User: How does a binder grip a site made largely of small side chains and backbone, with a few greasy and acidic residues mixed in? That is the problem posed to this minibinder by a bacterial phosphoesterase.

Target: MRIAVISDTHDRLPGHVSAAIADADEIWHLGDVCMPSILDTLQVLGPKLRVVRGNCDECAAWPLTLDFELAGHRFHLEHIPSRVAPKGSDFFLHGHTHVPRDETIHGVRFLNPGCITRPNRGAPASYAWLRLKEKLAVEWELVRV

Starting binder: MTKEEFERMQERENEIATAFGESLMNGDDLESAEKILKHIIKLAKKMPNEKARRKRLRVLRRLLRRVRRRMRAR

The two are predicted to dock like this:
């Protein structure tokens, strides 16, 4: 199972990124869609879409958090990271900082795909692939835009 | 859902697909535009409603022909 993970699109989604993620099994947008038309274009691509609301998002239909189990792992999605993940989480996926992140704190892996359009602190513009198989290690691959 | 609501929903989705296809063409990557339009056409062929499917395919195939014409003209 391959999941495309993007965040903080703000002003646009580049065509080559759309083309690269079009055949993913799922697409996760970790917030700051900002232009609702970006979500409309993601839906046209076909993969199942999961979205959490970020700072610039006003849509009440988009939840602030998502919690679910997939391929035997527990995921927490939330735009602004907290210091502590919800009890029982294996992964905390977030955006907000515009900087890629992959670190484990007290048994929870914190992941940020970075920002596609406006990275911070000299980071490259990026998104990520998450690869899931039951009973196997979760693979995280950062892709420079 | 009423017939009218369904038709509005389909028209809106067709407008989104059209706008997306045009945005891709006007971007700096015609190769991505072709790849995405082919992908969306493949999805559209699976639409259950025949009238909506034919309308959607007509728009997308026209856009794909325009992309291919621009690629040849480079």
């Amino acid at each position: 199972m391959r999941i495309a993970v993007i965040s903080d699109t703000h002003d646009r989604l580049p065509g080559h990124v759309s083309a690269a993620i079009a055949d993913a099994d799922e697409i996760w947008h970790l917030g700051d869609v900002c232009m609702p038309s970006i979500l409309d274009t993601l839906q046209v691509l076909g993969p199942k879409l999961r979205v959490v609301r970020g700072n610039c998002d006003e849509c009440a239909a988009w939840p602030l958090t998502l919690d679910f189990e997939l391929a035997g792992h527990r995921f927490h999605l939330e735009h602004i990271p907290s210091r502590v993940a919800p009890k029982g989480s294996d992964f905390f996926l977030h955006g907000h900082t515009h900087v890629p992140r992959d670190e484990t704190i007290h048994g929870v892996r914190f992941l940020n795909p970075g920002c596609i359009t406006r990275p911070n602190r000299g980071a490259p513009a990026s998104y990520a692939w998450l690869r899931l198989k039951e009973k196997l290690a979760v693979e995280w691959e950062l892709v420079r835009v | 859902m009423t017939k009218e609501e369904f038709e509005r929903m389909q028209e809106r989705e067709n407008e989104i697909a059209t706008a997306f296809g045009e945005s891709l063409m006007n971007g700096d990557d015609l190769e991505s535009a072709e790849k995405i339009l082919k992908h969306i056409i493949k999805l559209a062929k699976k639409m259950p409603n025949e009238k909506a499917r034919r309308k959607r395919l007509r728009v997308l195939r026209r856009l794909l022909r325009r992309v291919r014409r621009r690629m040849r003209a480079r």

Advisor: The structures and binding effects here are model predictions, so experiments might show something different. The site spans two helical stretches of the target and the loops after them. From the binder's first helix, Ile16 and Phe20 cover target Asp40, Thr41, Val44 and Leu45. From its second, Ile36 meets target Ser18 and Ala19, His39 lies against Ala22 and Asp23, and Ile40 rests on Val44.

User: Binder Ser32, in the second helix, grazes target Gly15, His16 and Ala19. How would Ser32Asp change engagement with the target?

Advisor: It is predicted to weaken engagement, so the starting binder remains the working design. No reliable pose emerges, but a charged carboxylate may be hard to accommodate so close to the target helix.

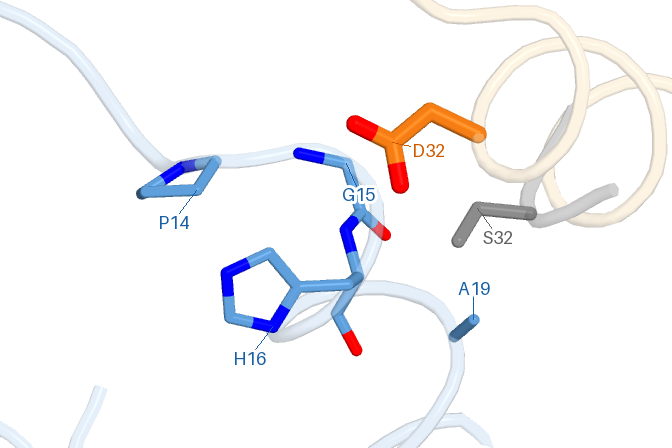
Ser32Asp overlaid on the earlier pose, with the old side chain gray, the new one orange, and target Pro14, Gly15, His16 and Ala19 blue. Throughout, dashed lines are the polar contacts of just the one model drawn; some don't hold up in repeat predictions, and the text doesn't count them.

User: Binder Ile16 rests against target Asp40 and Val44. Does the Ile16Gln variant bind less well than the working design?

Advisor: Yes, less well in the prediction, so Ile16 stays. The variant's placement is uncertain, though a polar amide is probably a poorer partner for valine's methyl groups.

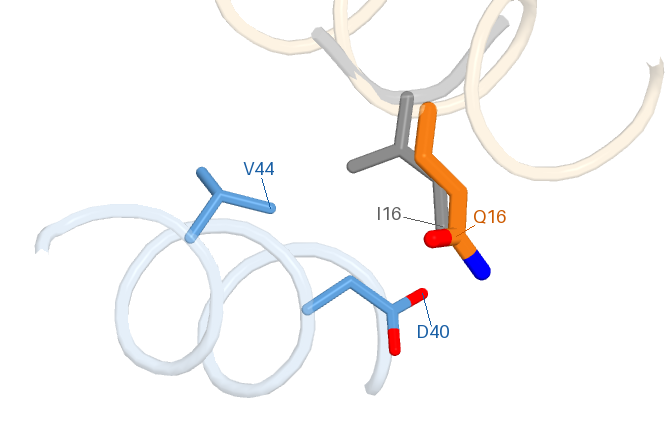
Ile16Gln with target Asp40 and Val44.

User: Lys35, in the binder's second helix, just brushes target Ala19. Lys35Tyr: good idea or bad idea for binding?

Advisor: Bad idea; predicted binding drops. There is no trustworthy pose to explain why, but a rigid ring may fit this spot less easily than lysine's flexible chain.

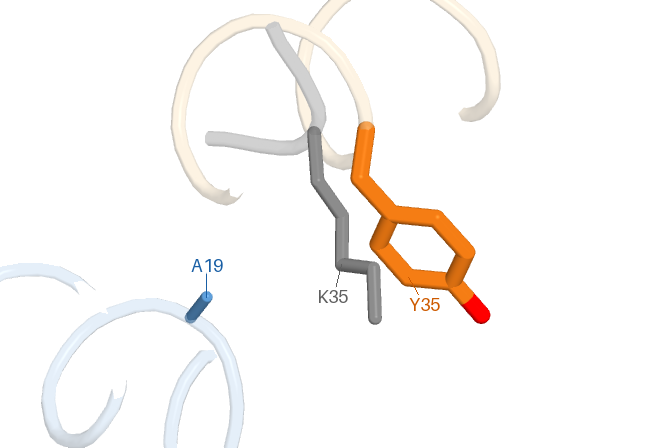
Lys35Tyr overlaid on the earlier pose, beside target Ala19.

User: Further along that helix, Leu43 lightly touches target Val44, Leu45 and Gly46. Is Leu43Arg worth pursuing?

Advisor: Yes, it is predicted to bind better and becomes the working design. Arg43 lies against target Gly46 and hydrogen-bonds to its backbone. Arginine's length and hydrogen-bond donors likely let it engage a loop that leucine could only skim.

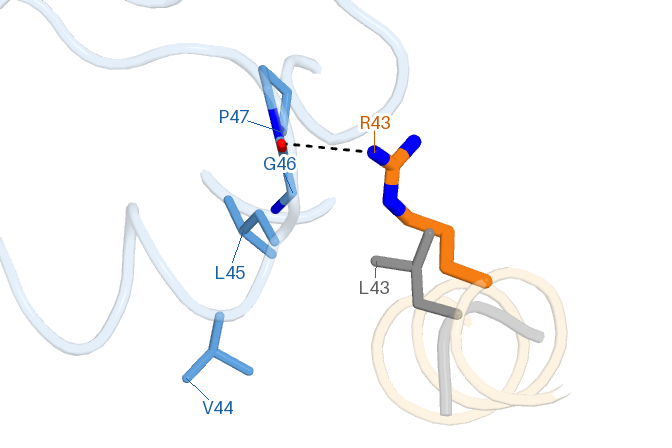
Leu43Arg with target Val44, Leu45, Gly46 and Pro47.

User: Back to binder Ser32 and its faint contact with target Gly15, His16 and Ala19. What would Ser32Ile do to engagement?

Advisor: It greatly weakens modelled engagement, and serine stays. The binder cannot be placed with confidence; perhaps a bulky, branched side chain keeps the helices apart.

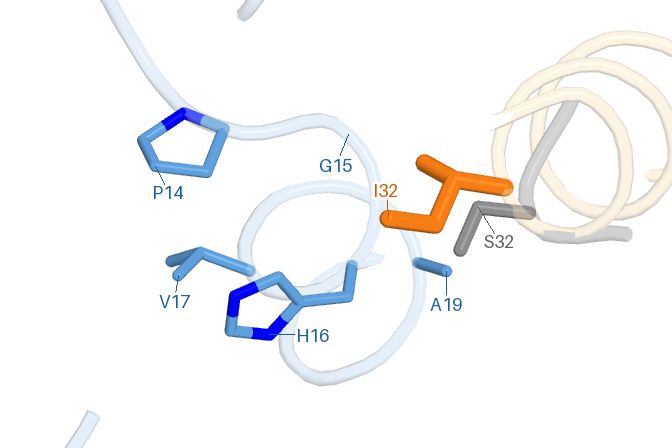
Ser32Ile overlaid on the earlier pose, near target Pro14, Gly15, His16, Val17 and Ala19.

User: Lys35Ala shortens the binder side chain that skims target Ala19. Does that variant bind less well?

Advisor: Yes, it is expected to, and its pose is unresolved. With both tyrosine and alanine falling short, lysine may offer a useful mix of reach, flexibility and charge.

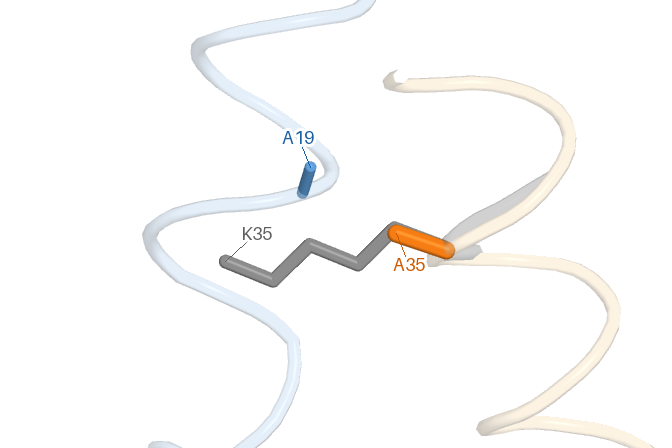
Lys35Ala overlaid on the earlier pose, beside target Ala19.

User: What about Ser32Val, where the binder's serine grazes target Gly15, His16 and Ala19: good idea or bad?

Advisor: Bad; computed binding falls steeply, with no dependable pose. Valine branches near the backbone, as isoleucine does. All three replacements are larger than serine and lack its hydroxyl, so either size or hydrogen bonding could matter.

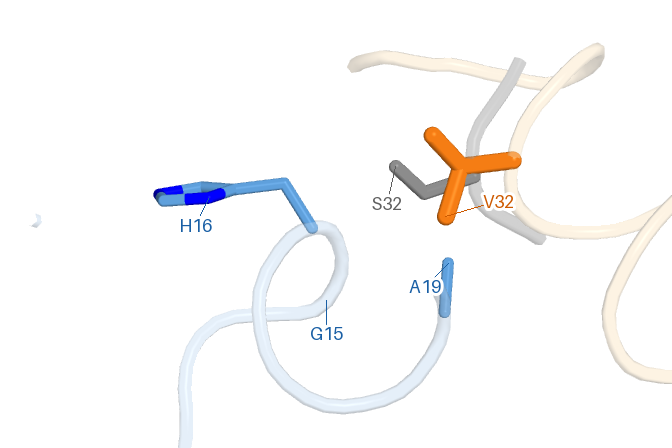
Ser32Val with target Gly15, His16 and Ala19.

User: Binder His39 lies against target Ala22 and Asp23 and hydrogen-bonds to the backbone of Ala22 and Leu45. Is His39Phe worth pursuing?

Advisor: No, it is predicted to bind worse. Phenylalanine keeps the packing but loses those hydrogen bonds. Binder Arg43 also trades its bond to target Gly46 for backbone bonds to Ala22 and Ala24, and meets Pro47. The larger ring may fit awkwardly, though these mixed shifts give no single cause.

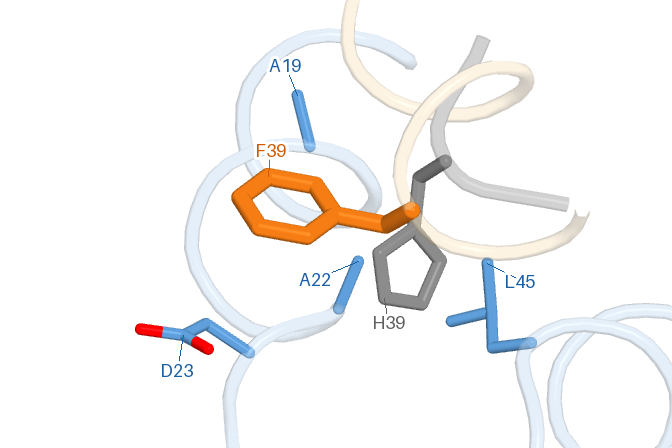
His39Phe with target Ala19, Ala22, Asp23 and Leu45.

User: Ala17, in the binder's first helix, only just reaches target Val44. How would Ala17Arg affect engagement?

Advisor: Predicted engagement is far weaker, so alanine stays. No clear pose emerges, but a long, charged side chain plausibly crowds this nonpolar patch.

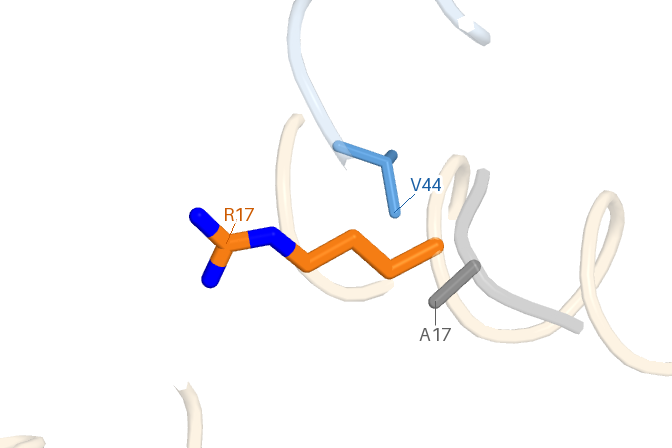
Ala17Arg overlaid on the earlier pose, beside target Val44.

User: His39Asn replaces the binder ring that meets target Ala22 and Asp23 and bonds to the Ala22 and Leu45 backbone. Does it bind less well?

Advisor: Yes, by prediction, and its contacts are uncertain. Asparagine can form hydrogen bonds too, which suggests that this ability alone is insufficient; it may offer too little packing surface.

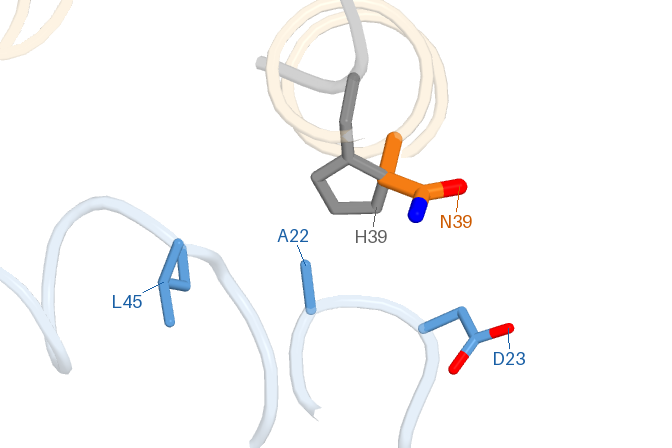
His39Asn with target Ala22, Asp23 and Leu45.

User: Binder Arg43 touches target Gly46 and bonds to its backbone. Is Arg43Tyr a good or bad idea?

Advisor: A bad one; modelled binding drops, and arginine is kept. The pose is unreliable, but a stiff ring with one hydroxyl probably reaches the loop's backbone less readily.

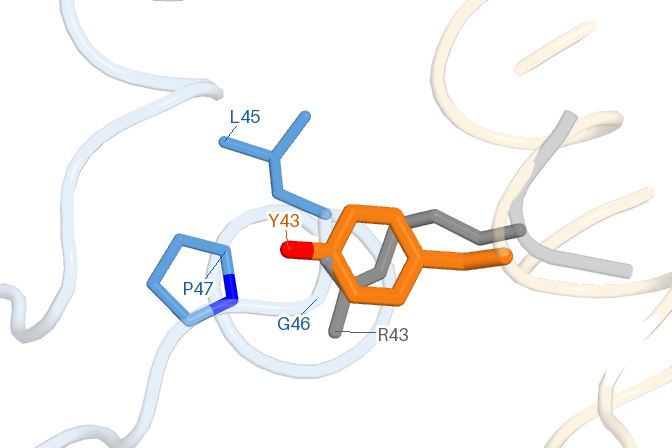
Arg43Tyr with target Leu45, Gly46 and Pro47.

User: Asp29, in the loop between the binder's helices, makes glancing contact with target His16. Is Asp29Leu worth pursuing?

Advisor: No, it is predicted to bind far worse, without a settled pose. So slight a contact hardly explains the loss. Aspartate often stabilizes the start of a helix, and might do so here.

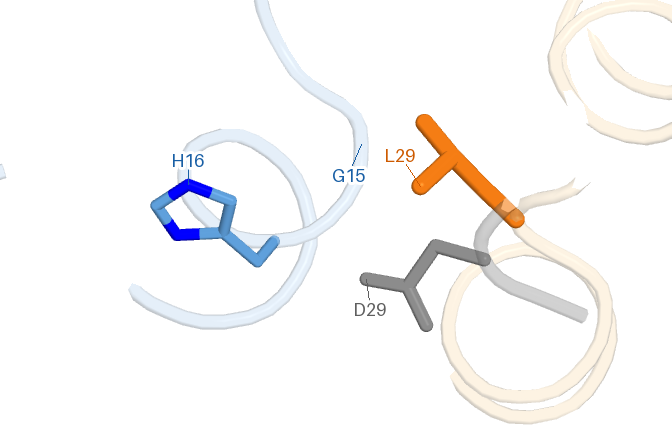
Asp29Leu overlaid on the earlier pose, near target Gly15 and His16.

User: In the working design, Phe20 on the first helix presses against target Thr41 and Leu45. How would Phe20Leu change engagement?

Advisor: It strengthens predicted engagement and joins Arg43 in the working design. Leu20 keeps only the Thr41 contact, while binder Arg43 moves its backbone bond from target Gly46 to Ala22 and gains contact with Pro47. A smaller nonpolar side chain may let the binder settle more comfortably.

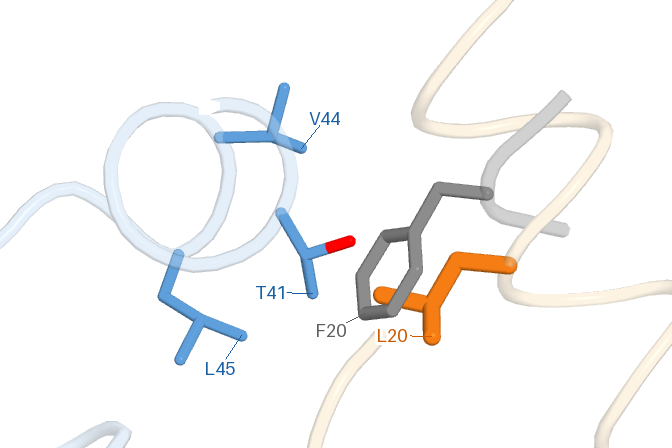
Phe20Leu with target Thr41, Val44 and Leu45.

User: Binder Asp29 now brushes both Gly15 and His16 of the target. Does Asp29Asn bind less well than this working design?

Advisor: Yes, far less well in the prediction, and it cannot be reliably placed. Asparagine is nearly the same size but neutral. Together with the leucine result, that hints that the negative charge matters, whether to target His16 or to the binder's own fold.

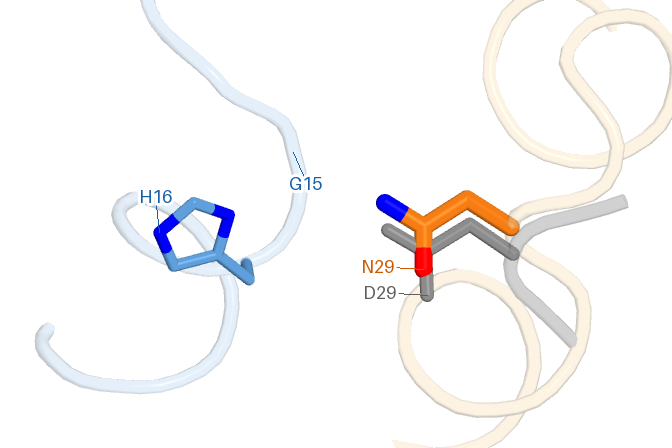
Asp29Asn with target Gly15 and His16.

User: Ala17Phe puts a ring where the binder's alanine grazes target Val44. Good idea or bad?

Advisor: Bad; expected affinity falls, and Ala17 remains. The ring does rest on Val44, but binder Arg43 loses its bond to target Ala22 and its contact with Pro47. As with arginine at position 17, added bulk may disturb how the whole binder sits.

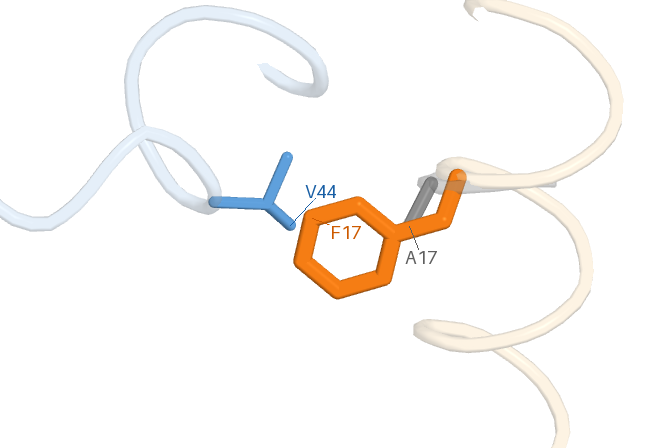
Ala17Phe with target Val44.

User: Binder His39 now lies against target Ala22 and Asp23 without its earlier hydrogen bonds. Is His39Ile worth pursuing?

Advisor: Yes, it is predicted to bind far better and is carried forward. Ile39 touches the same two residues, so the contacts alone do not explain the gain. A compact hydrocarbon may fit better than a polar ring that no longer bonds to the target. Phenylalanine and asparagine were compared before Phe20Leu, so the surroundings may also matter.

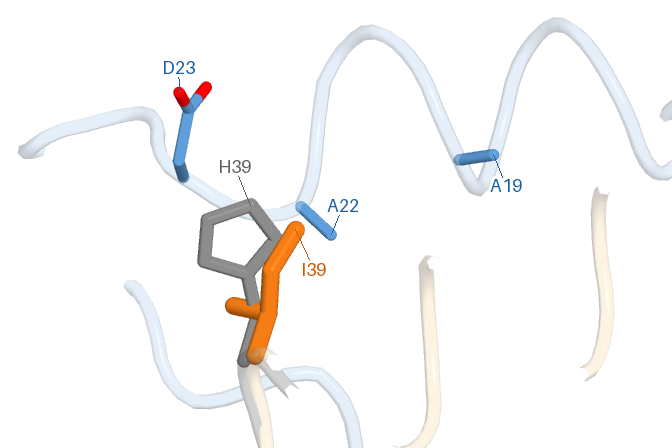
His39Ile with target Ala19, Ala22 and Asp23.

User: Which design comes out best overall?

Advisor: The one combining Phe20Leu, His39Ile and Leu43Arg. It is predicted to bind far better than the start, with a confidently modelled interface.

Final binder: MTKEEFERMQERENEIATALGESLMNGDDLESAEKILKIIIKRAKKMPNEKARRKRLRVLRRLLRRVRRRMRAR

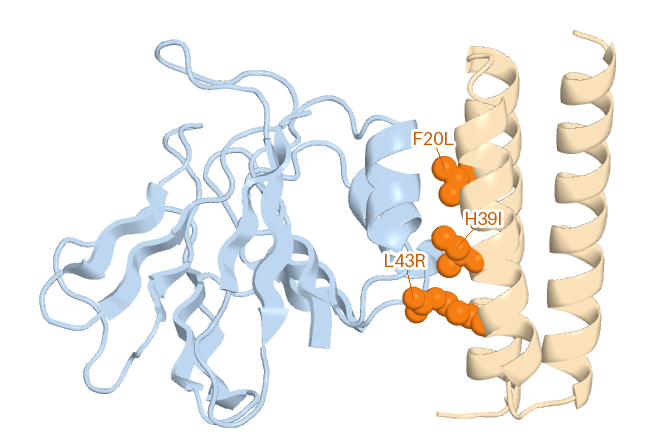
The whole final complex, with the target pale blue, the binder pale orange, and the side chains changed by Phe20Leu, His39Ile and Leu43Arg as orange spheres.

User: So what does this target want from a binder?

Advisor: The predictions favor a core of medium-sized aliphatic side chains. Binder Ile16, Leu20 and Ile40 cover the target helix bearing Asp40, Thr41, Val44 and Leu45, while binder Ile36 and Ile39 cover target Ser18, Ala19, Ala22 and Asp23.

Around that core, they favor specific polar partners. In the final model, binder Arg43 bonds to the backbone of target Ala22 and Ala24 and lies along Gly46 and Pro47. Binder Ser32 fits against target Gly15 and bonds to the His16 backbone, and binder Lys35 rests on target Ala19. Binder Arg12 forms a salt bridge with target Asp40, although no variant tests it, Ile36 or Ile40.

The largest predicted losses come from replacing binder Asp29 with leucine or asparagine, putting a branched hydrocarbon at 32, or putting arginine at 17. The predictions also disfavor aspartate at 32, amides at 16 and 39, alanine at 35, and the aromatic replacements at 17, 35, 39 and 43. They favor keeping 17 and 32 small and 29 acidic, even where those residues seem scarcely to meet the target.